User: The target is a YdhG-like domain-containing protein from Cryobacterium.

Target sequence: MTTPTPPPTTMAAYVAKPTGALAAVVTALRAKLDIGLPETSTELWHGHPVWMDDGVPVAGFKAYPTFVTVLFWRGQAIVDGSGKLNASGSAEMAEFKLRSIDDLDEALFDGWIQQVRELEAA

Starting nanobody: QWQLVESGGGLVQAGGSLRLSCTASGFTLSTHASGWYRQTAGNEREWVAFIFRSGLTIYADSVKGRFTISRDNAKNTVYLQMNSLKPEDTAVYYCATNNPGRFGGPSWGQGTPVTVSS

Predicted complex (target, then binder):
């Protein structure tokens, strides 16, 4: 008989939970968002990591059993021609799905974060 | 009307050079991140080079060292200097900008075709 693992309550506990291919993904996403959005604070918001600018969500991710979804609250303002950044939720949000670290074109992703940072500064 | 107009495409021999231009009208390009994408028949668009509002630049690995993106704010124009062209650079090249406004998505030009013959 197994006891359910309680949900994580800290960023560190959240990022430690995924295994295998997804462990590398969440580690990289946290590092890149921390570096690229230095004006934000982080919290678990509705149980998932979110980078906030004065209480306004900017970026975040949700880890699922077989993939991770990155969310950008102003993601539809980002120029992306690859088709990987898809409209999601509200009229402004977009999402990007990763199944392994190989799905992460680092320069392209850093560029999306830079666009988001510049949109928030405007 | 907000518009992006590309020019400078054409037919060129392998090893040659072309300079693409993208001029914005109706808005100030320097307040936007902008760049170049390309698309070959039957494939998704791929990013090529991007210049941010801050002036930072990034390049796809396939074009690093051969292509240079730049922006002339006085002319409201972004450029792509393409050197040492290869047949695999054959594509339609699109200029695009993000949208710092409250609503709406990015703006795209109509594209300028580039053919690199062997």
């Amino acid at each position: 008989m197994t006891t359910p693992t309680p949900p994580p309550t800290t960023m560190a506990a959240y990022v430690a939970k995924p295994t295998g291919a997804l462990a590398a993904v969440v580690t990289a996403l946290r590092a890149k968002l921390d570096i690229g959005l230095p004006e934000t604070s982080t919290e678990l918001w509705h149980g998932h990591p979110v980078w906030m600018d004065d209480g306004v969500p900017v970026a975040g991710f949700k880890a699922y059993p077989t993939f991770v979804t990155v969310l950008f609250w102003r993601g539809q303002a980002i120029v992306d021609g690859s088709g990987k950044l898809n409209a999601s939720g509200s009229a402004e949000m977009a999402e990007f799905k990763l199944r392994s670290i190989d799905d992460l074109d680092e320069a392209l992703f850093d560029g999306w974060i830079q666009q988001v940072r510049e949109l928030e500064a405007a | 009307q907000w518009q992006l107009v590309e020019s400078g495409g054409g037919l060129v021999q392998a090893g040659g050079s072309l300079r693409l231009s993208c001029t914005a009208s109706g808005f100030t390009l320097s307040t936007h991140a902008s760049g170049w994408y390309r698309q070959t028949a039957g494939n998704e668009r791929e990013w090529v080079a991007f210049i941010f509002r801050s002036g930072l630049t990034i390049y796809a690995d396939s074009v690093k060292g051969r292509f240079t993106i730049s922006r002339d704010n006085a002319k409201n124009t972004v450029y792509l200097q393409m050197n040492s062209l290869k047949p695999e650079d054959t594509a339609v090249y699109y200029c695009a900008t993000n949208n710092p406004g409250r609503f709406g998505g990015p703006s795209w030009g109509q594209g300028t075709p580039v053919t690199v013959s062997s």

Reply: Every structure and effect here comes from a model's assessment of the predicted interface, not from measurement.

User: With each chain numbered sequentially, binder N98 in CDR3 rests against target I78, V79 and Q115 and hydrogen-bonds to Q115. Does N98L cost us anything in binding?

Reply: Yes, much of the predicted binding is lost, and no reliable pose emerges. Leucine is close to asparagine in size but lacks its amide, so the missing bond to Q115 is a likely cause. The starting design remains the running best.

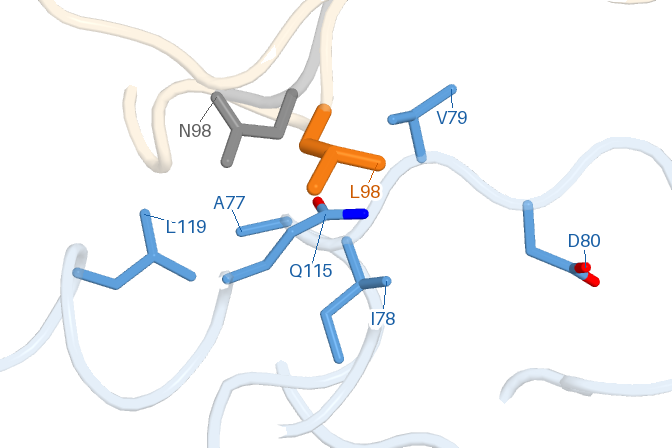
N98L overlaid on the earlier pose near target I78, V79 and Q115, with the old side chain gray, the new one orange and target residues blue. In every panel, a dashed line is a polar contact in that particular model; the text counts only contacts that most of the models share.

User: Binder F50 in CDR2 lies against target V79 and Q115, while N99 in CDR3 shares a backbone hydrogen bond with target A77. How do F50R and N99V together alter recognition?

Reply: Predicted recognition worsens sharply, and the binder's placement becomes uncertain. Arginine may bury a charge beside the nonpolar V79, or valine may distort the loop. The pair is dropped.

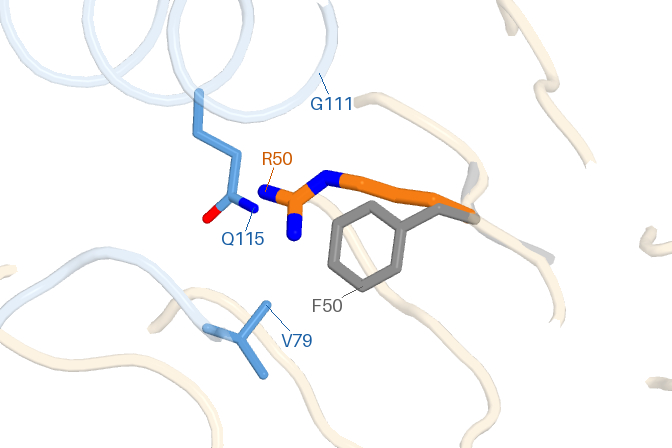
F50R overlaid on the earlier pose, with target V79, G111 and Q115.

User: Binder L56 in CDR2 grazes target Q114, and G105 in CDR3 grazes target Q76. Is binding enhanced by the variant with L56T and G105S?

Reply: No, predicted binding is essentially unaltered, although the pose differs. T56 meets target E118, and S105 has no steady partner. Both old contacts are marginal, which may explain the tolerance. Neither replacement is kept.

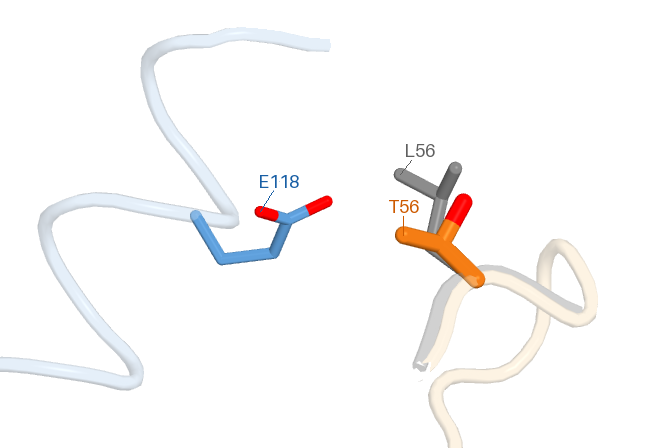
L56T beside target E118, with the old binder overlaid on the new pose.

User: Does the binder bind better with N98V, which replaces the amide bonded to target Q115?

Reply: No, it is predicted to bind far worse, with no dependable pose. Valine is smaller than leucine and also fails, which points to lost polarity more than crowding.

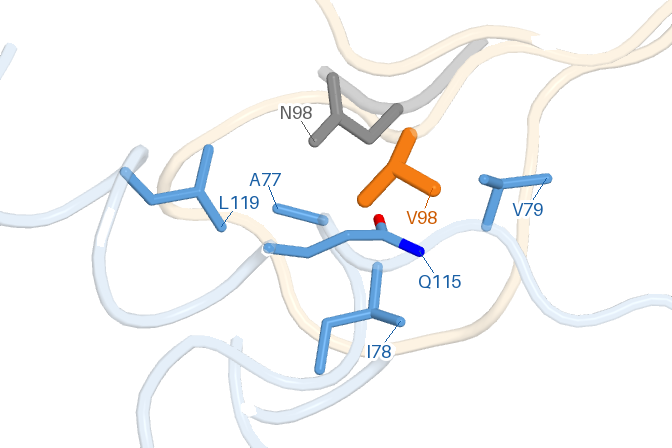
N98V overlaid on the earlier pose, with target I78, V79 and Q115.

User: In CDR3, binder A96 brushes target V79, and binder R102 brushes target R74 and E92. Describe the change in predicted affinity from A96F with R102E.

Reply: Predicted affinity falls steeply, and no clear arrangement emerges. The ring may be too large beside V79, or glutamate may be repelled by E92, but this variant cannot separate the two effects.

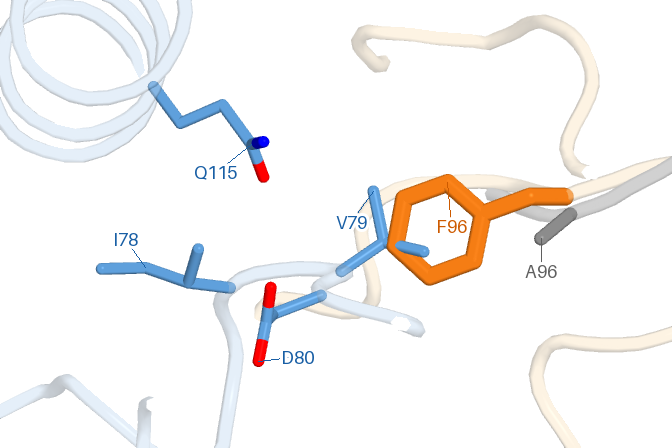
A96F overlaid on the earlier pose, with target I78, V79 and D80.

User: Binder F50 contacts target V79 and Q115, and binder G105 just reaches target Q76. True or false: the variant with F50R and G105T binds less tightly than the running best.

Reply: True, it is predicted to bind far less tightly, without a trustworthy pose. Both variants containing F50R fare badly, which casts suspicion on it, though neither tests it alone.

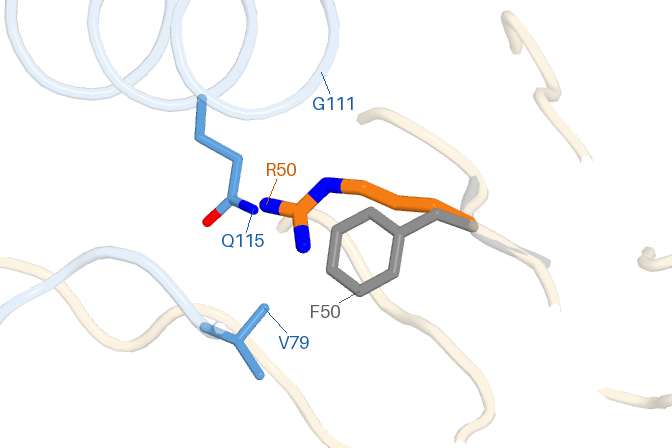
F50R near target V79, G111 and Q115, overlaid on the earlier pose.

User: Binder R53 in CDR2 leans on and hydrogen-bonds with target E118, and P106 in CDR3 sits against target V79. Do R53A and P106L cost us anything?

Reply: Yes, the predicted loss is large, and the docking is unresolved. Alanine gives up arginine's reach, while leucine lacks proline's backbone restraint. Either could be responsible.

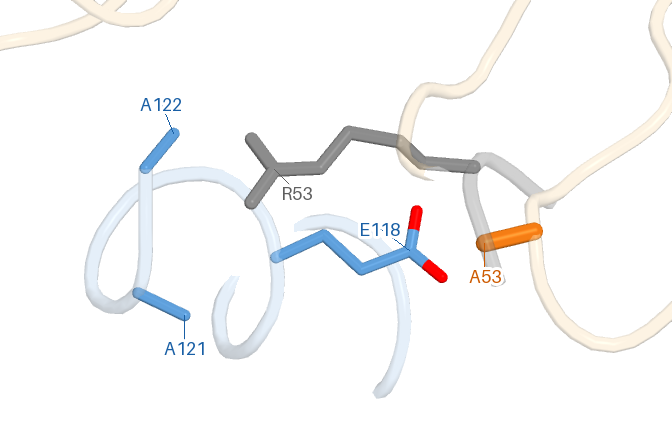
R53A with target E118, A121 and A122.

User: Binder A33 in CDR1 touches target Q115, and P100 in CDR3 skims target R74 and L119. How does A33V with P100R alter recognition?

Reply: Modelled recognition worsens greatly, leaving no reliable contacts to inspect. Valine might crowd Q115, or removing proline might loosen CDR3.

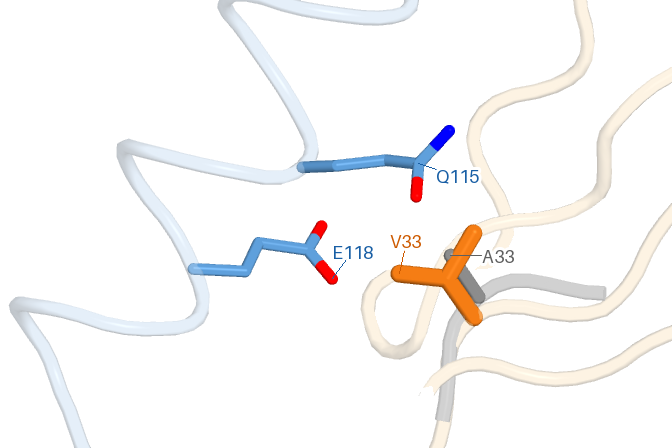
A33V with target Q115 and E118.

User: Is binding enhanced by P106T alone, replacing the binder proline that rests on target V79?

Reply: No, predicted binding is greatly diminished, and the pose is uncertain. Proline's ring probably both shapes the loop and offers V79 a nonpolar surface, which would also fit the loss in the variant containing P106L.

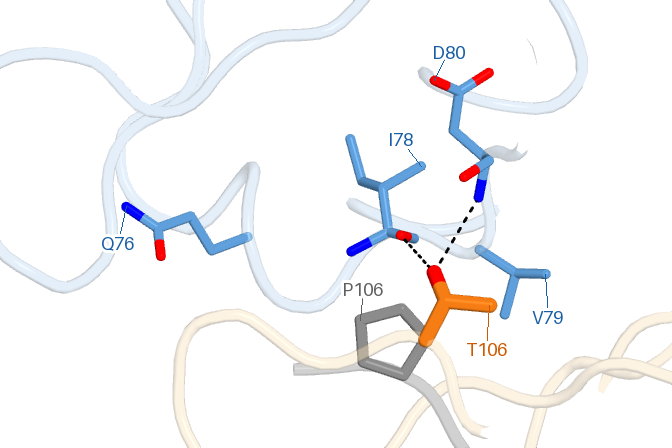
P106T with target Q76, I78, V79 and D80.

User: Does the binder bind better with N98F, placing a ring where asparagine meets target I78, V79 and Q115?

Reply: No, far worse in the prediction, again without a settled pose. Nonpolar side chains of three sizes all fail here, suggesting that greasy contact cannot substitute for the bond to Q115. The starting design is still the running best.

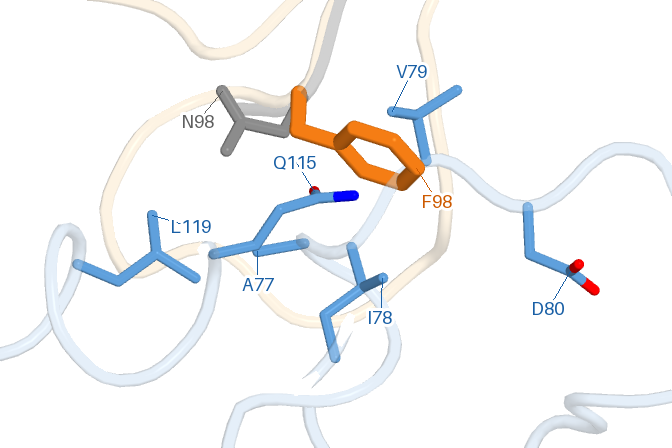
N98F overlaid on the earlier pose, with target I78, V79 and Q115.

User: Binder F103 in CDR3 has no steady contact with the target. Describe the change in predicted affinity from F103G.

Reply: Predicted affinity rises, and this variant becomes the running best. G103 only brushes target E92, but the binder's P100 backbone now hydrogen-bonds to target R74, and binder R102 lies against R74 despite their like charges. Binder F50 loses contact with target Q115, and binder R53 loses its bond to the target's E118 backbone. Glycine's flexibility plausibly lets CDR3 settle around R74, outweighing those losses.

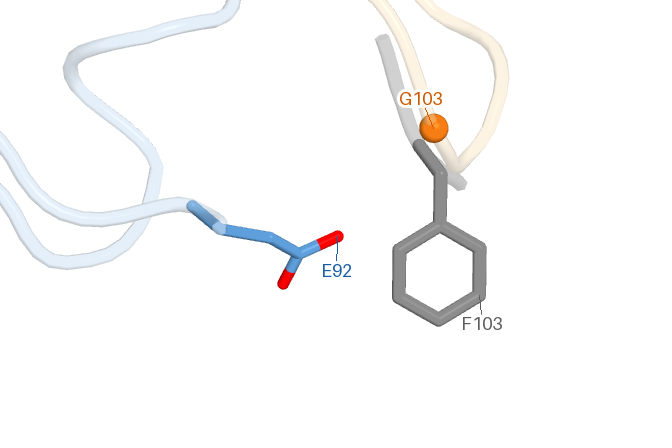
F103G with target E92.

User: Binder P100 now bonds through its backbone to target R74, and binder G105 lightly touches target Q76. True or false: adding P100R and G105K makes binding less tight.

Reply: False; predicted binding is tighter, and both join F103G in the running best. R100 keeps the R74 bond, lies along target L119 and hydrogen-bonds to the target's A121 backbone, while K105 rests against Q76. Binder R53 gains a bond to the target's A122 backbone and binder P106 meets target A77, though binder R102 stops packing against target R74 and E92.

The longer side chains probably help by reaching more surface, but neither earns the credit alone. P100R's earlier poor showing may reflect its pairing with A33V or the absence of F103G.

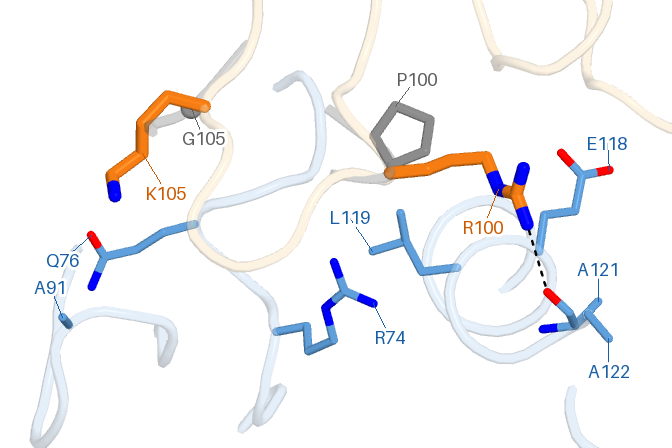
P100R and G105K with target R74, Q76, L119 and A121.

User: Binder I58 in CDR2 makes glancing contact with target A107 and G111. Does I58Y cost us anything?

Reply: Yes, a great deal of predicted binding is lost. Y58 reaches target D110, but the binder's framework W47 loses its hydrogen bond to target D105, and binder A33 leaves target Q115. Binder Y37 also switches its bond from the backbone of target G81 to that of V79. The larger ring may nudge the whole binding face out of position.

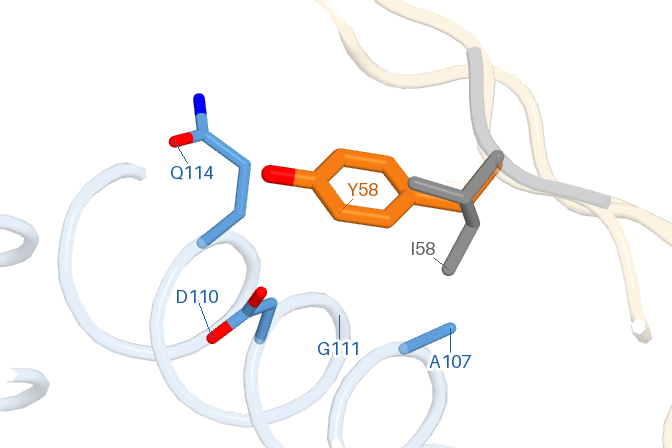
I58Y with target A107, D110, G111 and Q114.

User: Binder A33 sits against target Q115. How does A33V alone alter recognition?

Reply: Predicted recognition worsens sharply. V33 still touches Q115, but binder N98 loses its bond to that residue and its contact with target I78, and binder A96 parts from target V79. The extra bulk seems to disrupt the pairing of N98 with Q115, which could also explain the earlier A33V variant.

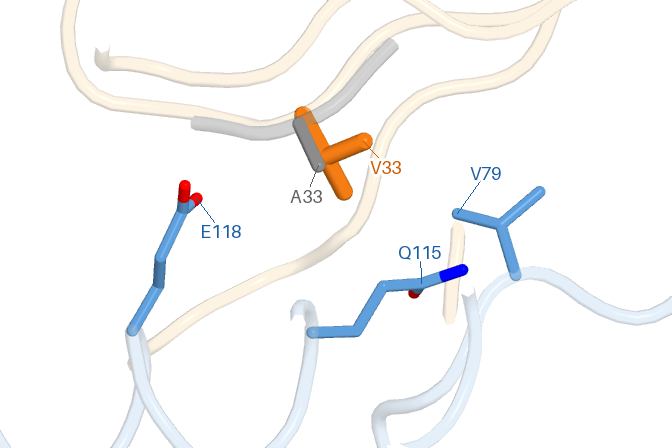
A33V with target V79, Q115 and E118.

User: Binder I58 skims target A107 and G111, and binder K105 rests on target Q76. Is binding enhanced by I58W with K105E?

Reply: No, computed binding is greatly diminished. W58 presses against target A107 and D110, while E105 hardly reaches Q76. As with I58Y, binder W47 loses its bond to target D105 and binder A33 leaves target Q115. That resemblance suggests trouble from bulk at 58, though K105E may contribute.

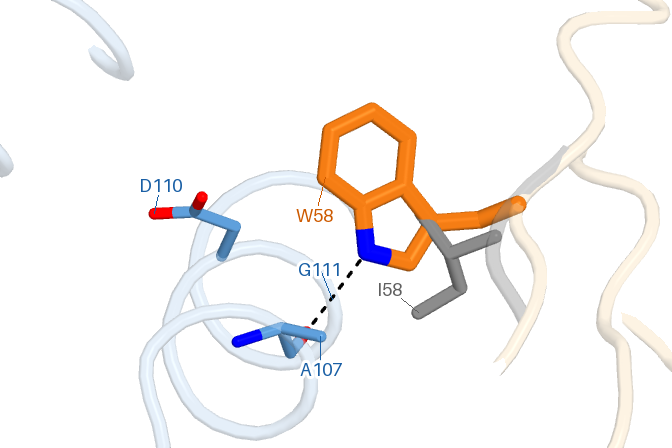
I58W with target A107, D110 and G111.

User: Binder S34 in CDR1 has no lasting target contact. Does the binder bind better with S34T?

Reply: No, about the same in the prediction. T34 also stays off the target, so its added methyl probably matters little, although binder R102 regains its packing against target R74. The replacement is not kept.

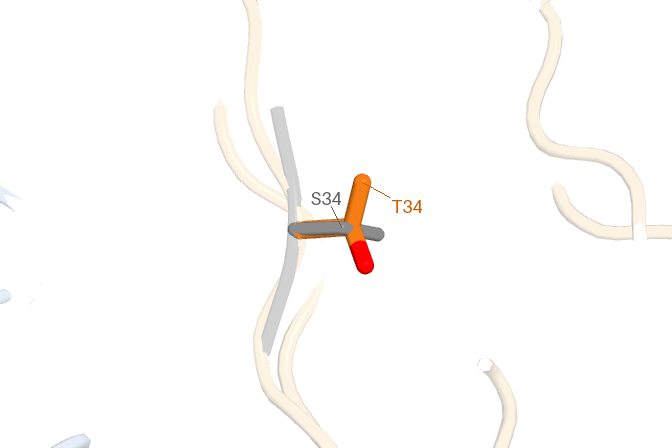
S34T, with no target residue close enough to draw.

User: Binder N99 pairs backbone to backbone with target A77. Describe the change in predicted affinity from N99L.

Reply: Predicted affinity falls a long way. L99 makes no steady contact, and neighbouring N98 leaves target I78. New bonds from binder Y37 to the target's V79 and D80 backbones do not compensate. Leucine has the same backbone groups as asparagine, so the original side chain probably helps shape the loop, consistent with the variant containing N99V.

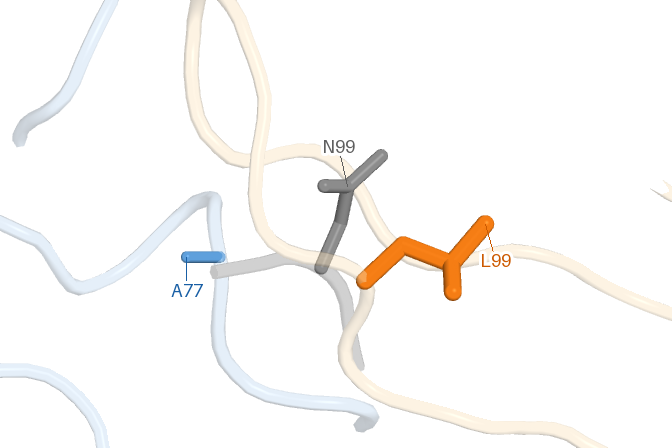
N99L with target A77.

User: Binder Y59 in CDR2 just brushes target A107. True or false: the Y59R variant binds less tightly than the running best.

Reply: False; predicted binding is roughly equal. R59 finds no steady partner, while binder R102 again settles against target R74. Position 59 appears peripheral, and the running best stands.

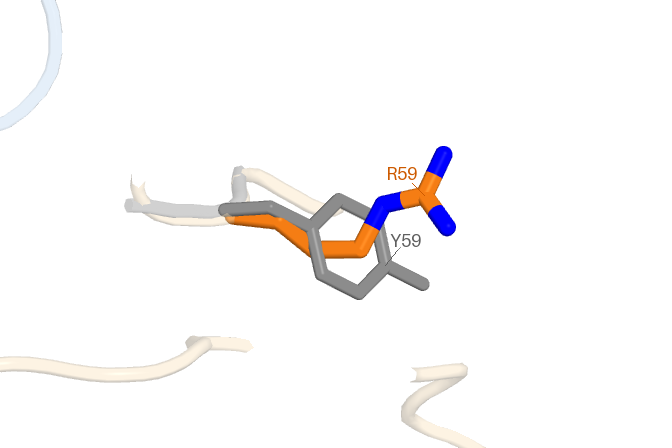
Y59R, with no target residue near enough to show.

User: Which design is best overall?

Reply: The one carrying F103G, P100R and G105K, all in CDR3. It is predicted to bind far better than the start, with a confidently modelled interface.

Final sequence: QWQLVESGGGLVQAGGSLRLSCTASGFTLSTHASGWYRQTAGNEREWVAFIFRSGLTIYADSVKGRFTISRDNAKNTVYLQMNSLKPEDTAVYYCATNNRGRGGKPSWGQGTPVTVSS

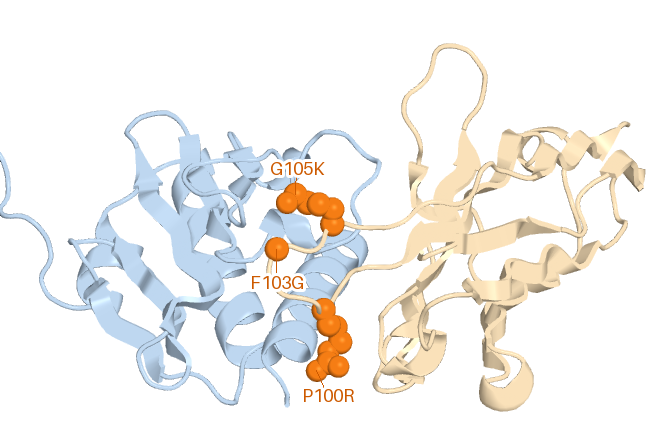
The whole final complex, with the target pale blue, the binder pale orange and side chains that differ from the start as orange spheres.

User: What does this target want from a binder?

Reply: The predictions favor nonpolar cover for target V79, supplied by binder Y37, F50, A96, P106 and W108, beside a small polar residue, N98, that bonds to target Q115. Along the target's helix, binder W47 covers A107 and L108, binder F52 covers G111, Q114 and Q115, and binder R53 and S54 hydrogen-bond with E118. Of these binder positions, only 98 and 106 are tested alone.

In CDR3, the predictions favor asparagine at 99, glycine at 103 and proline at 106. They also favor long, positively charged side chains at 100 and 105, taken as a pair, reaching target L119, A121 and Q76. Binder positions 34, 56 and 59 tolerate the replacements tried without a clear gain.

They argue against hydrophobic replacements at 98 or 99, extra bulk at 33 and large aromatics at 58. Arginine at 50 and phenylalanine at 96 are also suspect, though seen only in paired replacements.